# Antibody mutations against a DUF3077 domain-containing protein

The target, a DUF3077 domain-containing protein: MLKIVPDPPYNLHSLEDTLLMAADYALCAEAVAQQAVLMQPRSPVSVLMMASMHELETLRKLLESALAQVQKPADSQPLH

The starting antibody Fv, numbered sequentially along its heavy (H:) and light (L:) chains: VH: QVQLQESGPGLVKPSQTLSLTCSFSGFSLSTPGIAVGWIRQPSGKGLEWLAYISSEDVTIYNPSLKSRLTISKDTSKNQVSLKITSVTAADTAVYFCARSDGMRIDYWGQGTLVTVSS VL: DIQMTQSTSSLSASVGDRVTITCRASQRIGHFLAWYQQKPGKAVKLLIYYISTLQSGVPSRFSGSGSGTDYTLTISSLQQEDFATYFCQQSLNYPWTFGQGTKLEIK

The two are predicted to dock like this:
Amino acid sequence: MLKIVPDPPYNLHSLEDTLLMAADYALCAEAVAQQAVLMQPRSPVSVLMMASMHELETLRKLLESALAQVQKPADSQPLH
Amino acid sequence: QVQLQESGPGLVKPSQTLSLTCSFSGFSLSTPGIAVGWIRQPSGKGLEWLAYISSEDVTIYNPSLKSRLTISKDTSKNQVSLKITSVTAADTAVYFCARSDGMRIDYWGQGTLVTVSS
Amino acid sequence: DIQMTQSTSSLSASVGDRVTITCRASQRIGHFLAWYQQKPGKAVKLLIYYISTLQSGVPSRFSGSGSGTDYTLTISSLQQEDFATYFCQQSLNYPWTFGQGTKLEIK
């Protein structure tokens, strides 16, 4: 499978929209990698996919944190 | 071209085991990246995903039912089977088998009605 | 478990109408949202997957949109054969879950 997610919308309008979109792509990539491991757990490639899942999980969490900061008024506490 | 057909007992008594078979054509479970699974629909209600089994023998069960479900495959016969133990009236439903690539459920059978009645 | 909610259980519409059916996930599901059509006595049919990708053989009057937790299925000009029940479904996490369905009826 070469590509299984939609392309991003043309002309994103805000930093919030950009971060939301990026977080969703990271979530999807993480899930695709997880599904690939689940479907072929004995493949040597699955070790590489598990490593990619870890990197994508970290990326998604960073993007979600950035999104939460952009959505908050000034001086708000971090959400996580 | 891709076709799936369910077969089952129609009527099962409470506390017995419900056995269902899915026979399919137009694809094989020897092909990586696909799975066959089961979804049910009680009368007038929504769809409930039950289980699937992949070409690599990975089994995934709905945790609300996992202690009563067993899914298995016979790749040479193009068949997947589901057993549900200790059935009650709550297990009365139309049962569908369906194919998945892990991200979507692209082909469904017509469904077979199973009634649990004393 | 991720709950999928279709707040409208039934809609009435006429042939030619534009119809929108909504679906909400209890948490973010990214792009792992599909729409299915069910008619009595027929196999369930996949319409749309990955939010907006049309399954082969599905008429172009069907479209999907949404992000995060809120998704819509739109039929741009309703046809007689479109009167059916429509389900959304998430495939992000197991167990895969469906909305309770929206029945589209003739007005």

Every structure and outcome here is a computational prediction, not a laboratory measurement.

## Around the target's Gln35 and Leu38

Is mutating L:tyrosine 94 to glutamine harmful or helpful? Neither, according to the prediction. In CDR-L3, L:Tyr94 hydrogen-bonds to Gln35 (target residues carry no prefix), whereas glutamine only grazes Gln35 and Leu38. Elsewhere, H:Val58 gains contact with Met39 and H:Glu56 loses its salt bridge to Arg42. The contacts do not explain why these losses cost so little. The starting design remains the reference, the best design so far, on which each step builds.

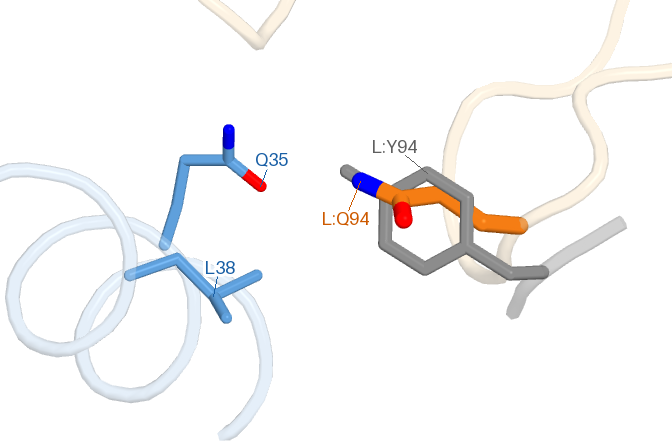
L:Tyrosine 94 to glutamine beside Gln35 and Leu38, with the old side chain gray, the new one orange and target residues blue. The close-ups each come from a single predicted structure, whose polar contacts are dashed; the text counts only contacts that most of the models share.

Can H:tyrosine 52 to isoleucine, together with H:valine 58 to threonine, be regarded as beneficial? Yes, this CDR-H2 pair improves predicted binding and enters the reference. H:Tyr52 hydrogen-bonds to Gln35 and rests on Met39, while isoleucine makes no lasting contact. H:Val58 lies against Leu38 and Pro41; threonine keeps Leu38 and hydrogen-bonds to its backbone. L:His31 also gains packing with Val5, and L:Tyr94 with Gln35. The new bond may help, but this step cannot separate the two mutations.

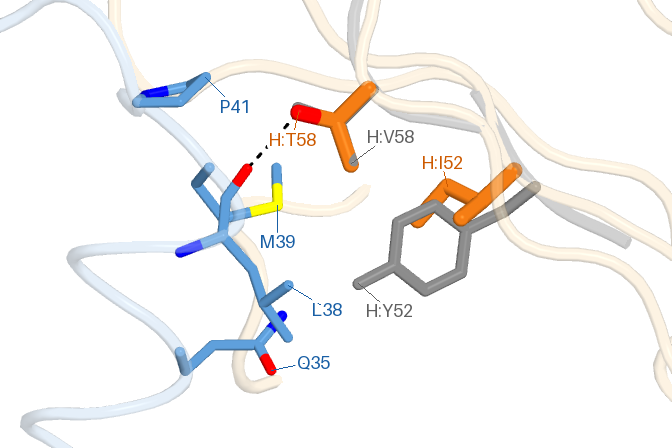
H:Tyrosine 52 to isoleucine and H:valine 58 to threonine, with Gln35, Leu38, Met39 and Pro41.

Is H:threonine 58 to tryptophan a gain, a loss or neutral for binding? A predicted loss. Tryptophan retains both the packing and the backbone bond at Leu38, and reaches Gln35 and Met39 too. The light chain picks up contacts with Lys3 and Ile4, but packing disappears between H:Ser54 and Met39, L:Phe32 and Val32, and L:Tyr94 and Gln35. The bulky ring may win its contacts at the expense of the fit elsewhere.

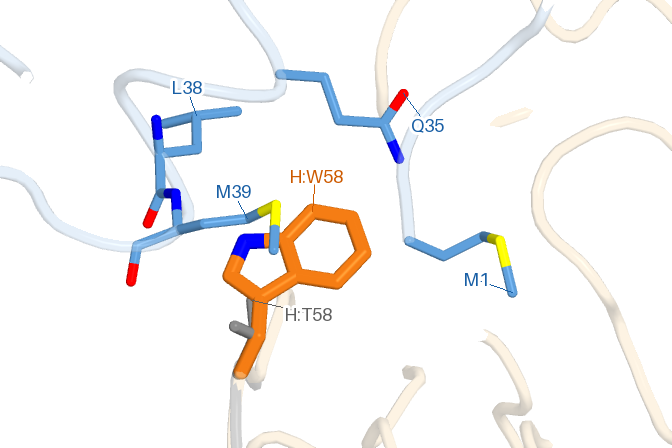
H:Threonine 58 to tryptophan near Met1, Gln35, Leu38 and Met39, with the old binder laid onto the new pose.

## CDR-L1 and the CDR3 loops

Does L:arginine 28 to lysine harm or help? It harms predicted binding greatly. In CDR-L1, L:Arg28 forms a salt bridge with Asp24, but the lysine variant cannot be placed reliably on the target. Positive charge alone seems insufficient, perhaps because arginine reaches farther and can offer a carboxylate two hydrogen bonds at once.

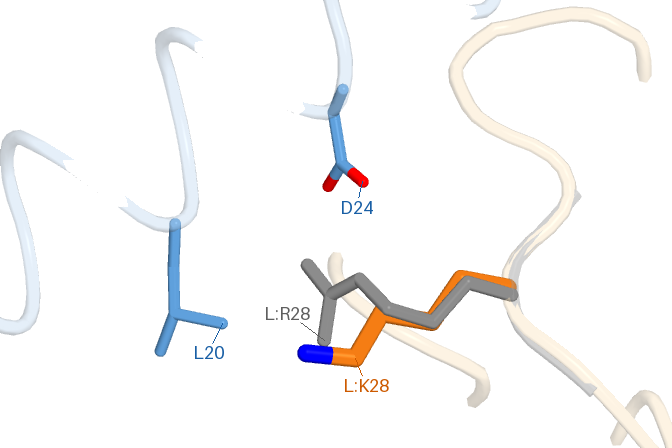
L:Arginine 28 to lysine near Leu20 and Asp24, with the variant laid onto the earlier design's pose.

Does H:glycine 102 to glutamate benefit engagement of the target? No, it is predicted to be detrimental. H:Gly102, in CDR-H3, hydrogen-bonds to Gln35 through its backbone; with glutamate, no dependable binding arrangement emerges. Where the main chain comes this close to the target, there may be little room for a charged side chain.

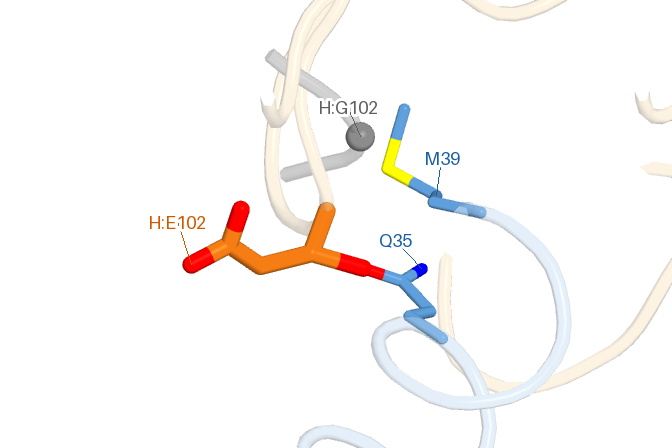
H:Glycine 102 to glutamate, with Gln35 and Met39.

Does L:leucine 92 to phenylalanine count as gain, loss or neutral? A large computed loss. L:Leu92, in CDR-L3, makes a hydrophobic contact with Leu27, while the variant's position on the target is uncertain. Phenylalanine is hydrophobic too, so the likely difficulty is the size and shape of its rigid ring.

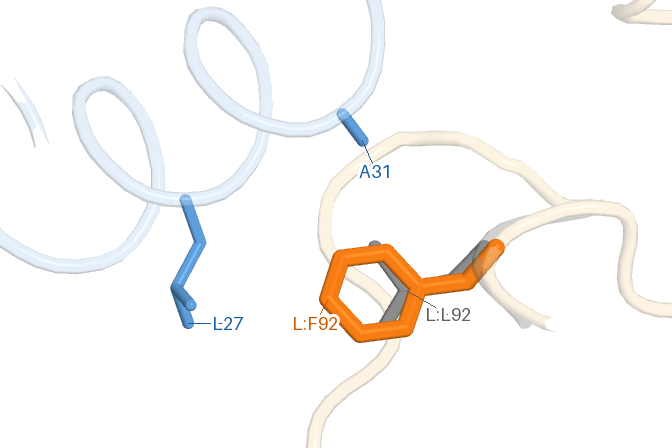
L:Leucine 92 to phenylalanine, with Leu27 and Ala31.

## The helix from Gln35 to Met39

Is returning H:threonine 58 to valine harmful or helpful? Harmful, the prediction suggests. Valine still sits against Leu38 but cannot bond to its backbone, and H:Glu56 loses a backbone hydrogen bond to Arg42. Because valine and threonine are nearly the same shape, this points to the hydroxyl as useful. The separate effect of H:Ile52 remains uncertain.

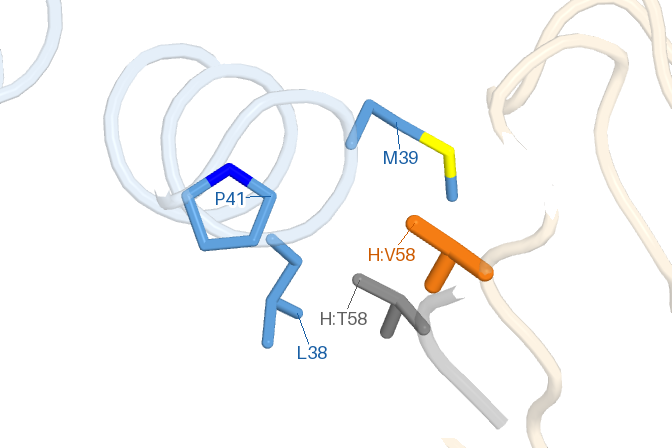
H:Threonine 58 to valine, with Leu38, Met39 and Pro41.

Can H:serine 54 to aspartate, combined with L:tyrosine 49 to glycine, be called beneficial? No, the pair is predicted to be strongly detrimental. H:Ser54, in CDR-H2, touches Met39, while the framework residue L:Tyr49 has no consistent target contact. The variant yields no trustworthy complex. A charge beside methionine could be costly, as could removing a ring that may support nearby loops, and neither can be singled out.

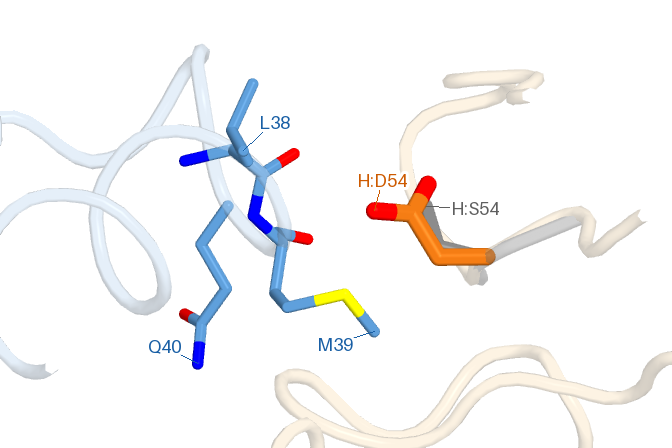
H:Serine 54 to aspartate near Leu38, Met39 and Gln40, with the variant laid onto the earlier design's pose.

Is L:tyrosine 94 to phenylalanine a gain, a loss or neutral? A large loss in predicted binding. In this reference, L:Tyr94 hydrogen-bonds to Gln35 and leans on Gln35 and Leu38. Without its hydroxyl, the antibody has no convincing placement. Since glutamine is tolerated in the starting design with only faint contact, a polar tip may matter more than this particular bond.

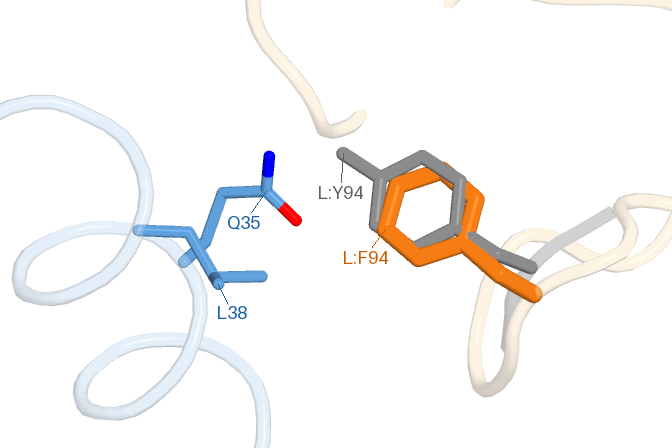
L:Tyrosine 94 to phenylalanine, with Gln35 and Leu38.

## The surface around Cys28

Does L:histidine 31 to alanine hurt or help? It hurts, as modelled. In CDR-L1, L:His31 spans Val5 and Pro6 in the target's N-terminal loop and the helical residues Tyr25 and Cys28. Alanine merely brushes Cys28, presumably leaving this largely nonpolar patch uncovered.

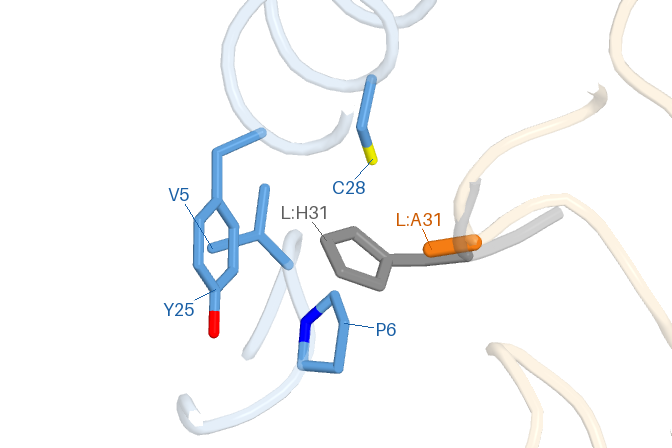
L:Histidine 31 to alanine, with Val5, Pro6, Tyr25 and Cys28.

Can L:histidine 31 to tyrosine be regarded as beneficial? Yes, predicted binding improves, and L:Tyr31 joins the reference. It meets the same four residues as histidine, while L:Tyr50 gains packing with Pro6 and L:Tyr94 loses packing with Gln35. A larger, more hydrophobic ring plausibly covers the patch better.

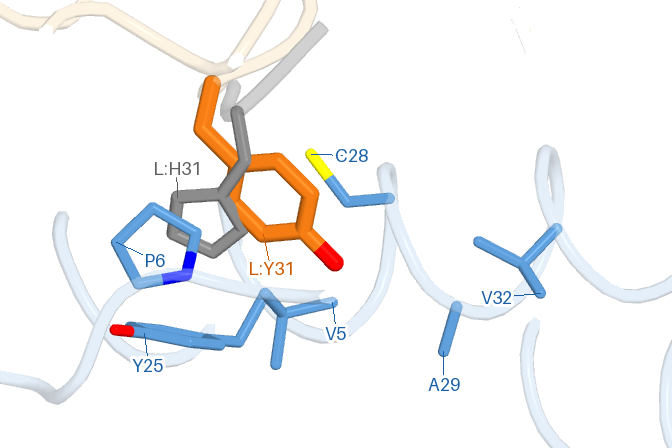
L:Histidine 31 to tyrosine, with Val5, Pro6, Tyr25, Cys28, Ala29 and Val32.

Does L:phenylalanine 32 to leucine bring a gain, a loss or no change? A computed gain, so L:Leu32 is carried forward. At this CDR-L1 position, phenylalanine contacts Cys28, Ala31 and Val32, whereas leucine keeps only Cys28. H:Met103 also loses its packing with Ala31, and L:Tyr94 with Leu38. The contacts do not explain the improvement, though a smaller side chain might sit more easily against the helix.

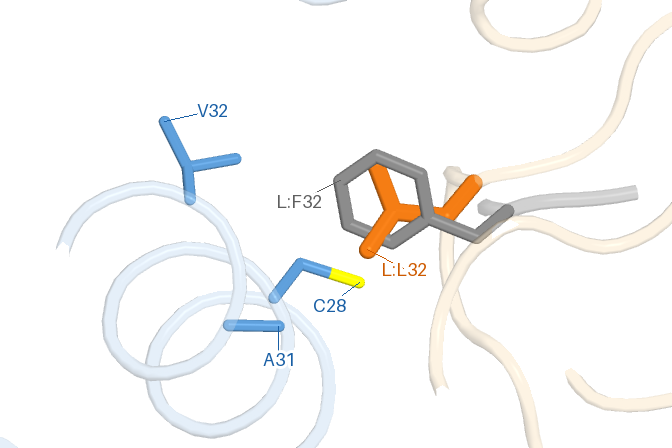
L:Phenylalanine 32 to leucine, with Cys28, Ala31 and Val32.

## The heavy-chain loops and CDR-L1

Is H:serine 54 to tyrosine, paired with L:arginine 28 to lysine, harmful or helpful? Very harmful, by prediction. Tyrosine keeps serine's contact with Met39, but lysine gives up the Asp24 salt bridge and Leu20 packing, and only skims Leu27. The antibody shifts, gaining light-chain contacts with Ala31 and Leu38 and losing heavy-chain contacts with Gln40, Pro41 and Arg42. Lysine alone is very damaging in an earlier reference, so it could account for this; the share of H:Tyr54 is unknown.

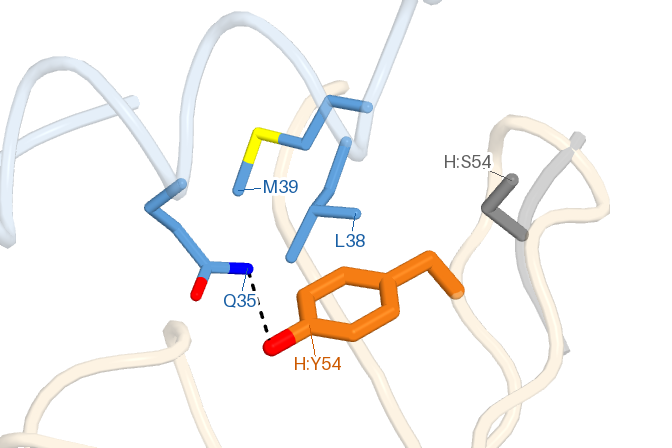
H:Serine 54 to tyrosine, with Gln35, Leu38 and Met39.

Is H:isoleucine 60 to glutamate beneficial for engaging the target? No, it is expected to be detrimental. Both side chains at this CDR-H2 position only graze Leu38, so the contacts offer no explanation. One possibility is the cost of an unpaired charge near leucine.

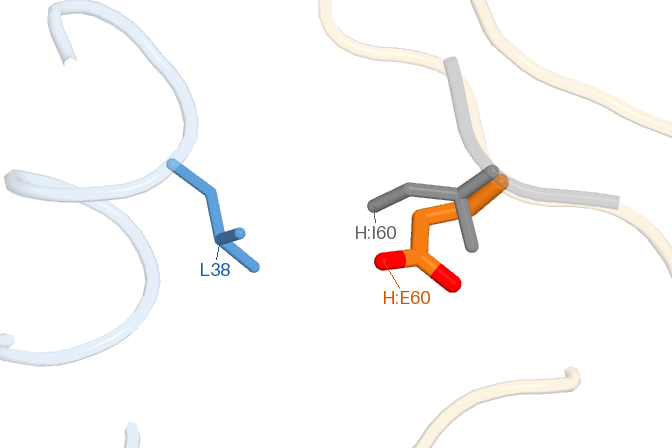
H:Isoleucine 60 to glutamate, with Leu38.

Is H:isoleucine 60 to methionine a gain, a loss or neutral? Neutral in the prediction, so isoleucine stays. The faint contact with Leu38 vanishes at no evident cost. This suggests that glutamate's penalty comes from what it introduces, and that another nonpolar residue can serve.

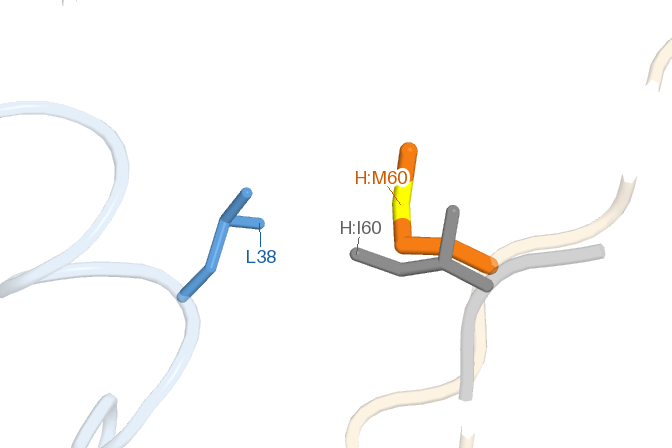
H:Isoleucine 60 to methionine, with Leu38.

Does L:tyrosine 31 to phenylalanine harm or help? Neither, as computed, and the reference keeps tyrosine. Both rings lie against Val5, Pro6, Tyr25 and Cys28. The ring appears to do the work here, with the hydroxyl dispensable, unlike that of L:Tyr94.

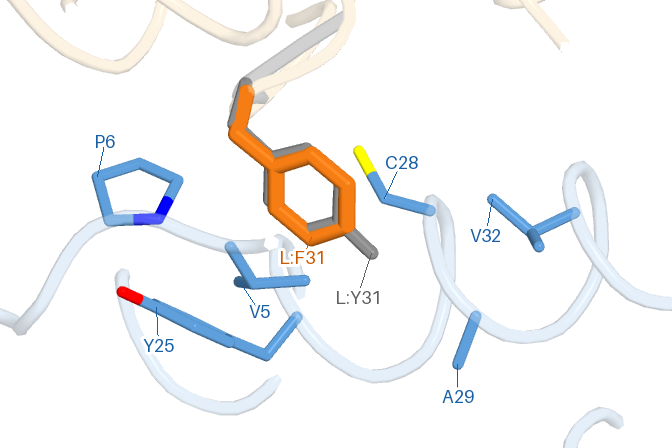
L:Tyrosine 31 to phenylalanine, with Val5, Pro6, Tyr25, Cys28, Ala29 and Val32.

Can H:isoleucine 34 to valine be considered beneficial? No, it is predicted to be inconsequential and is not kept. H:Ile34, in CDR-H1, scarcely reaches Met39, and the shorter valine has no stable contact. So marginal an interaction probably contributes little.

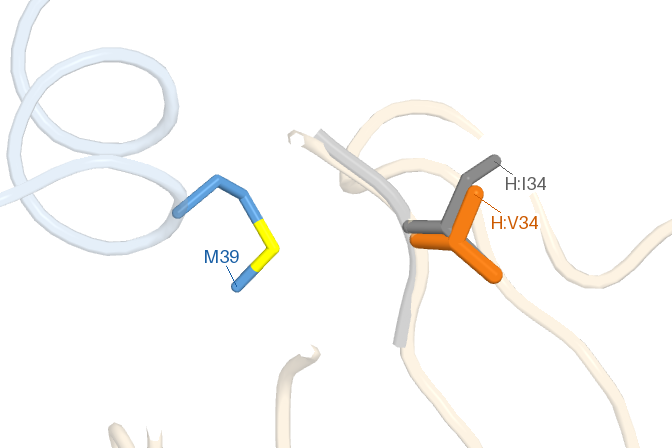
H:Isoleucine 34 to valine, with Met39.

Does L:tyrosine 31 to proline rate as gain, loss or neutral? A large predicted loss. Proline holds only Cys28 of tyrosine's partners, and L:Tyr50, in CDR-L2, comes away from Ile4 and Val5. As with alanine, the aromatic surface is gone, and proline's constrained backbone may also distort the loop.

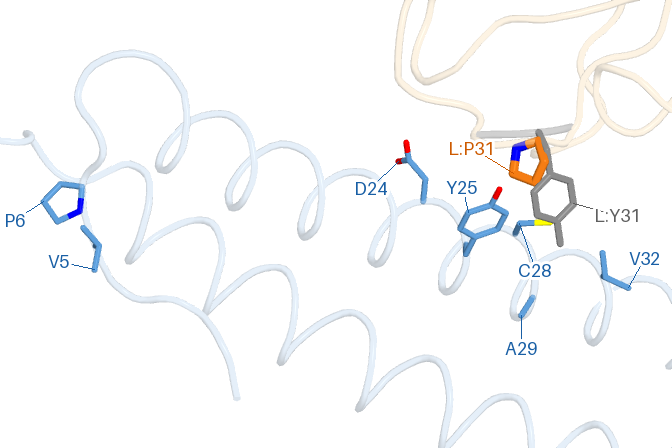
L:Tyrosine 31 to proline, with target residues including Val5, Pro6, Tyr25 and Cys28.

## The whole interface

The best design carries H:Ile52, H:Thr58, L:Tyr31 and L:Leu32. Its predicted binding is far better than that of the starting design, although confidence in the modelled interface is only moderate.

Its sequence: VH: QVQLQESGPGLVKPSQTLSLTCSFSGFSLSTPGIAVGWIRQPSGKGLEWLAIISSEDTTIYNPSLKSRLTISKDTSKNQVSLKITSVTAADTAVYFCARSDGMRIDYWGQGTLVTVSS VL: DIQMTQSTSSLSASVGDRVTITCRASQRIGYLLAWYQQKPGKAVKLLIYYISTLQSGVPSRFSGSGSGTDYTLTISSLQQEDFATYFCQQSLNYPWTFGQGTKLEIK

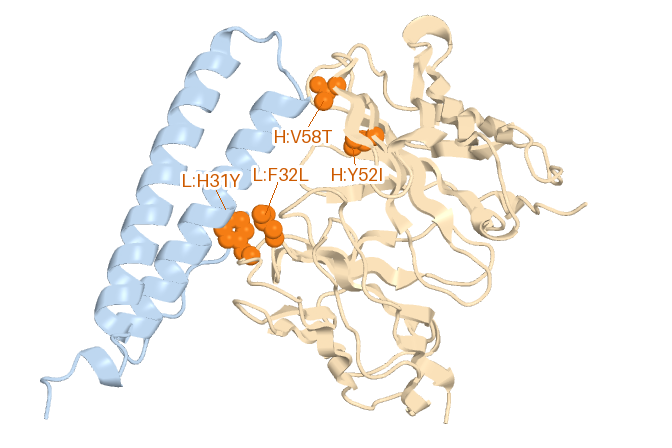
The final complex, with the target pale blue, the binder pale orange and side chains that differ from the start as orange spheres.

What does this target want from a binder? On the light chain, the predictions favor L:Arg28 against Asp24, and tyrosine or phenylalanine at L:31 across Val5, Pro6, Tyr25 and Cys28. They prefer leucine to phenylalanine at both L:32, beside Cys28, and L:92, beside Leu27, and they favor a polar-tipped residue such as L:Tyr94 facing Gln35.

On the heavy chain, they favor a compact hydrogen-bond donor, H:Thr58, at the Leu38 backbone, and glycine over glutamate at H:102. H:Ser54 and H:Glu56 cover Met39 through Arg42, though neither is tested alone, while H:34 and H:60 tolerate conservative nonpolar swaps.

The predictions argue against lysine at L:28, alanine or proline at L:31, phenylalanine at L:94, tryptophan or valine at H:58, and glutamate at H:60. Overall, they reward a side chain that suits its patch in shape and polarity, even when a bulkier one touches more of the target.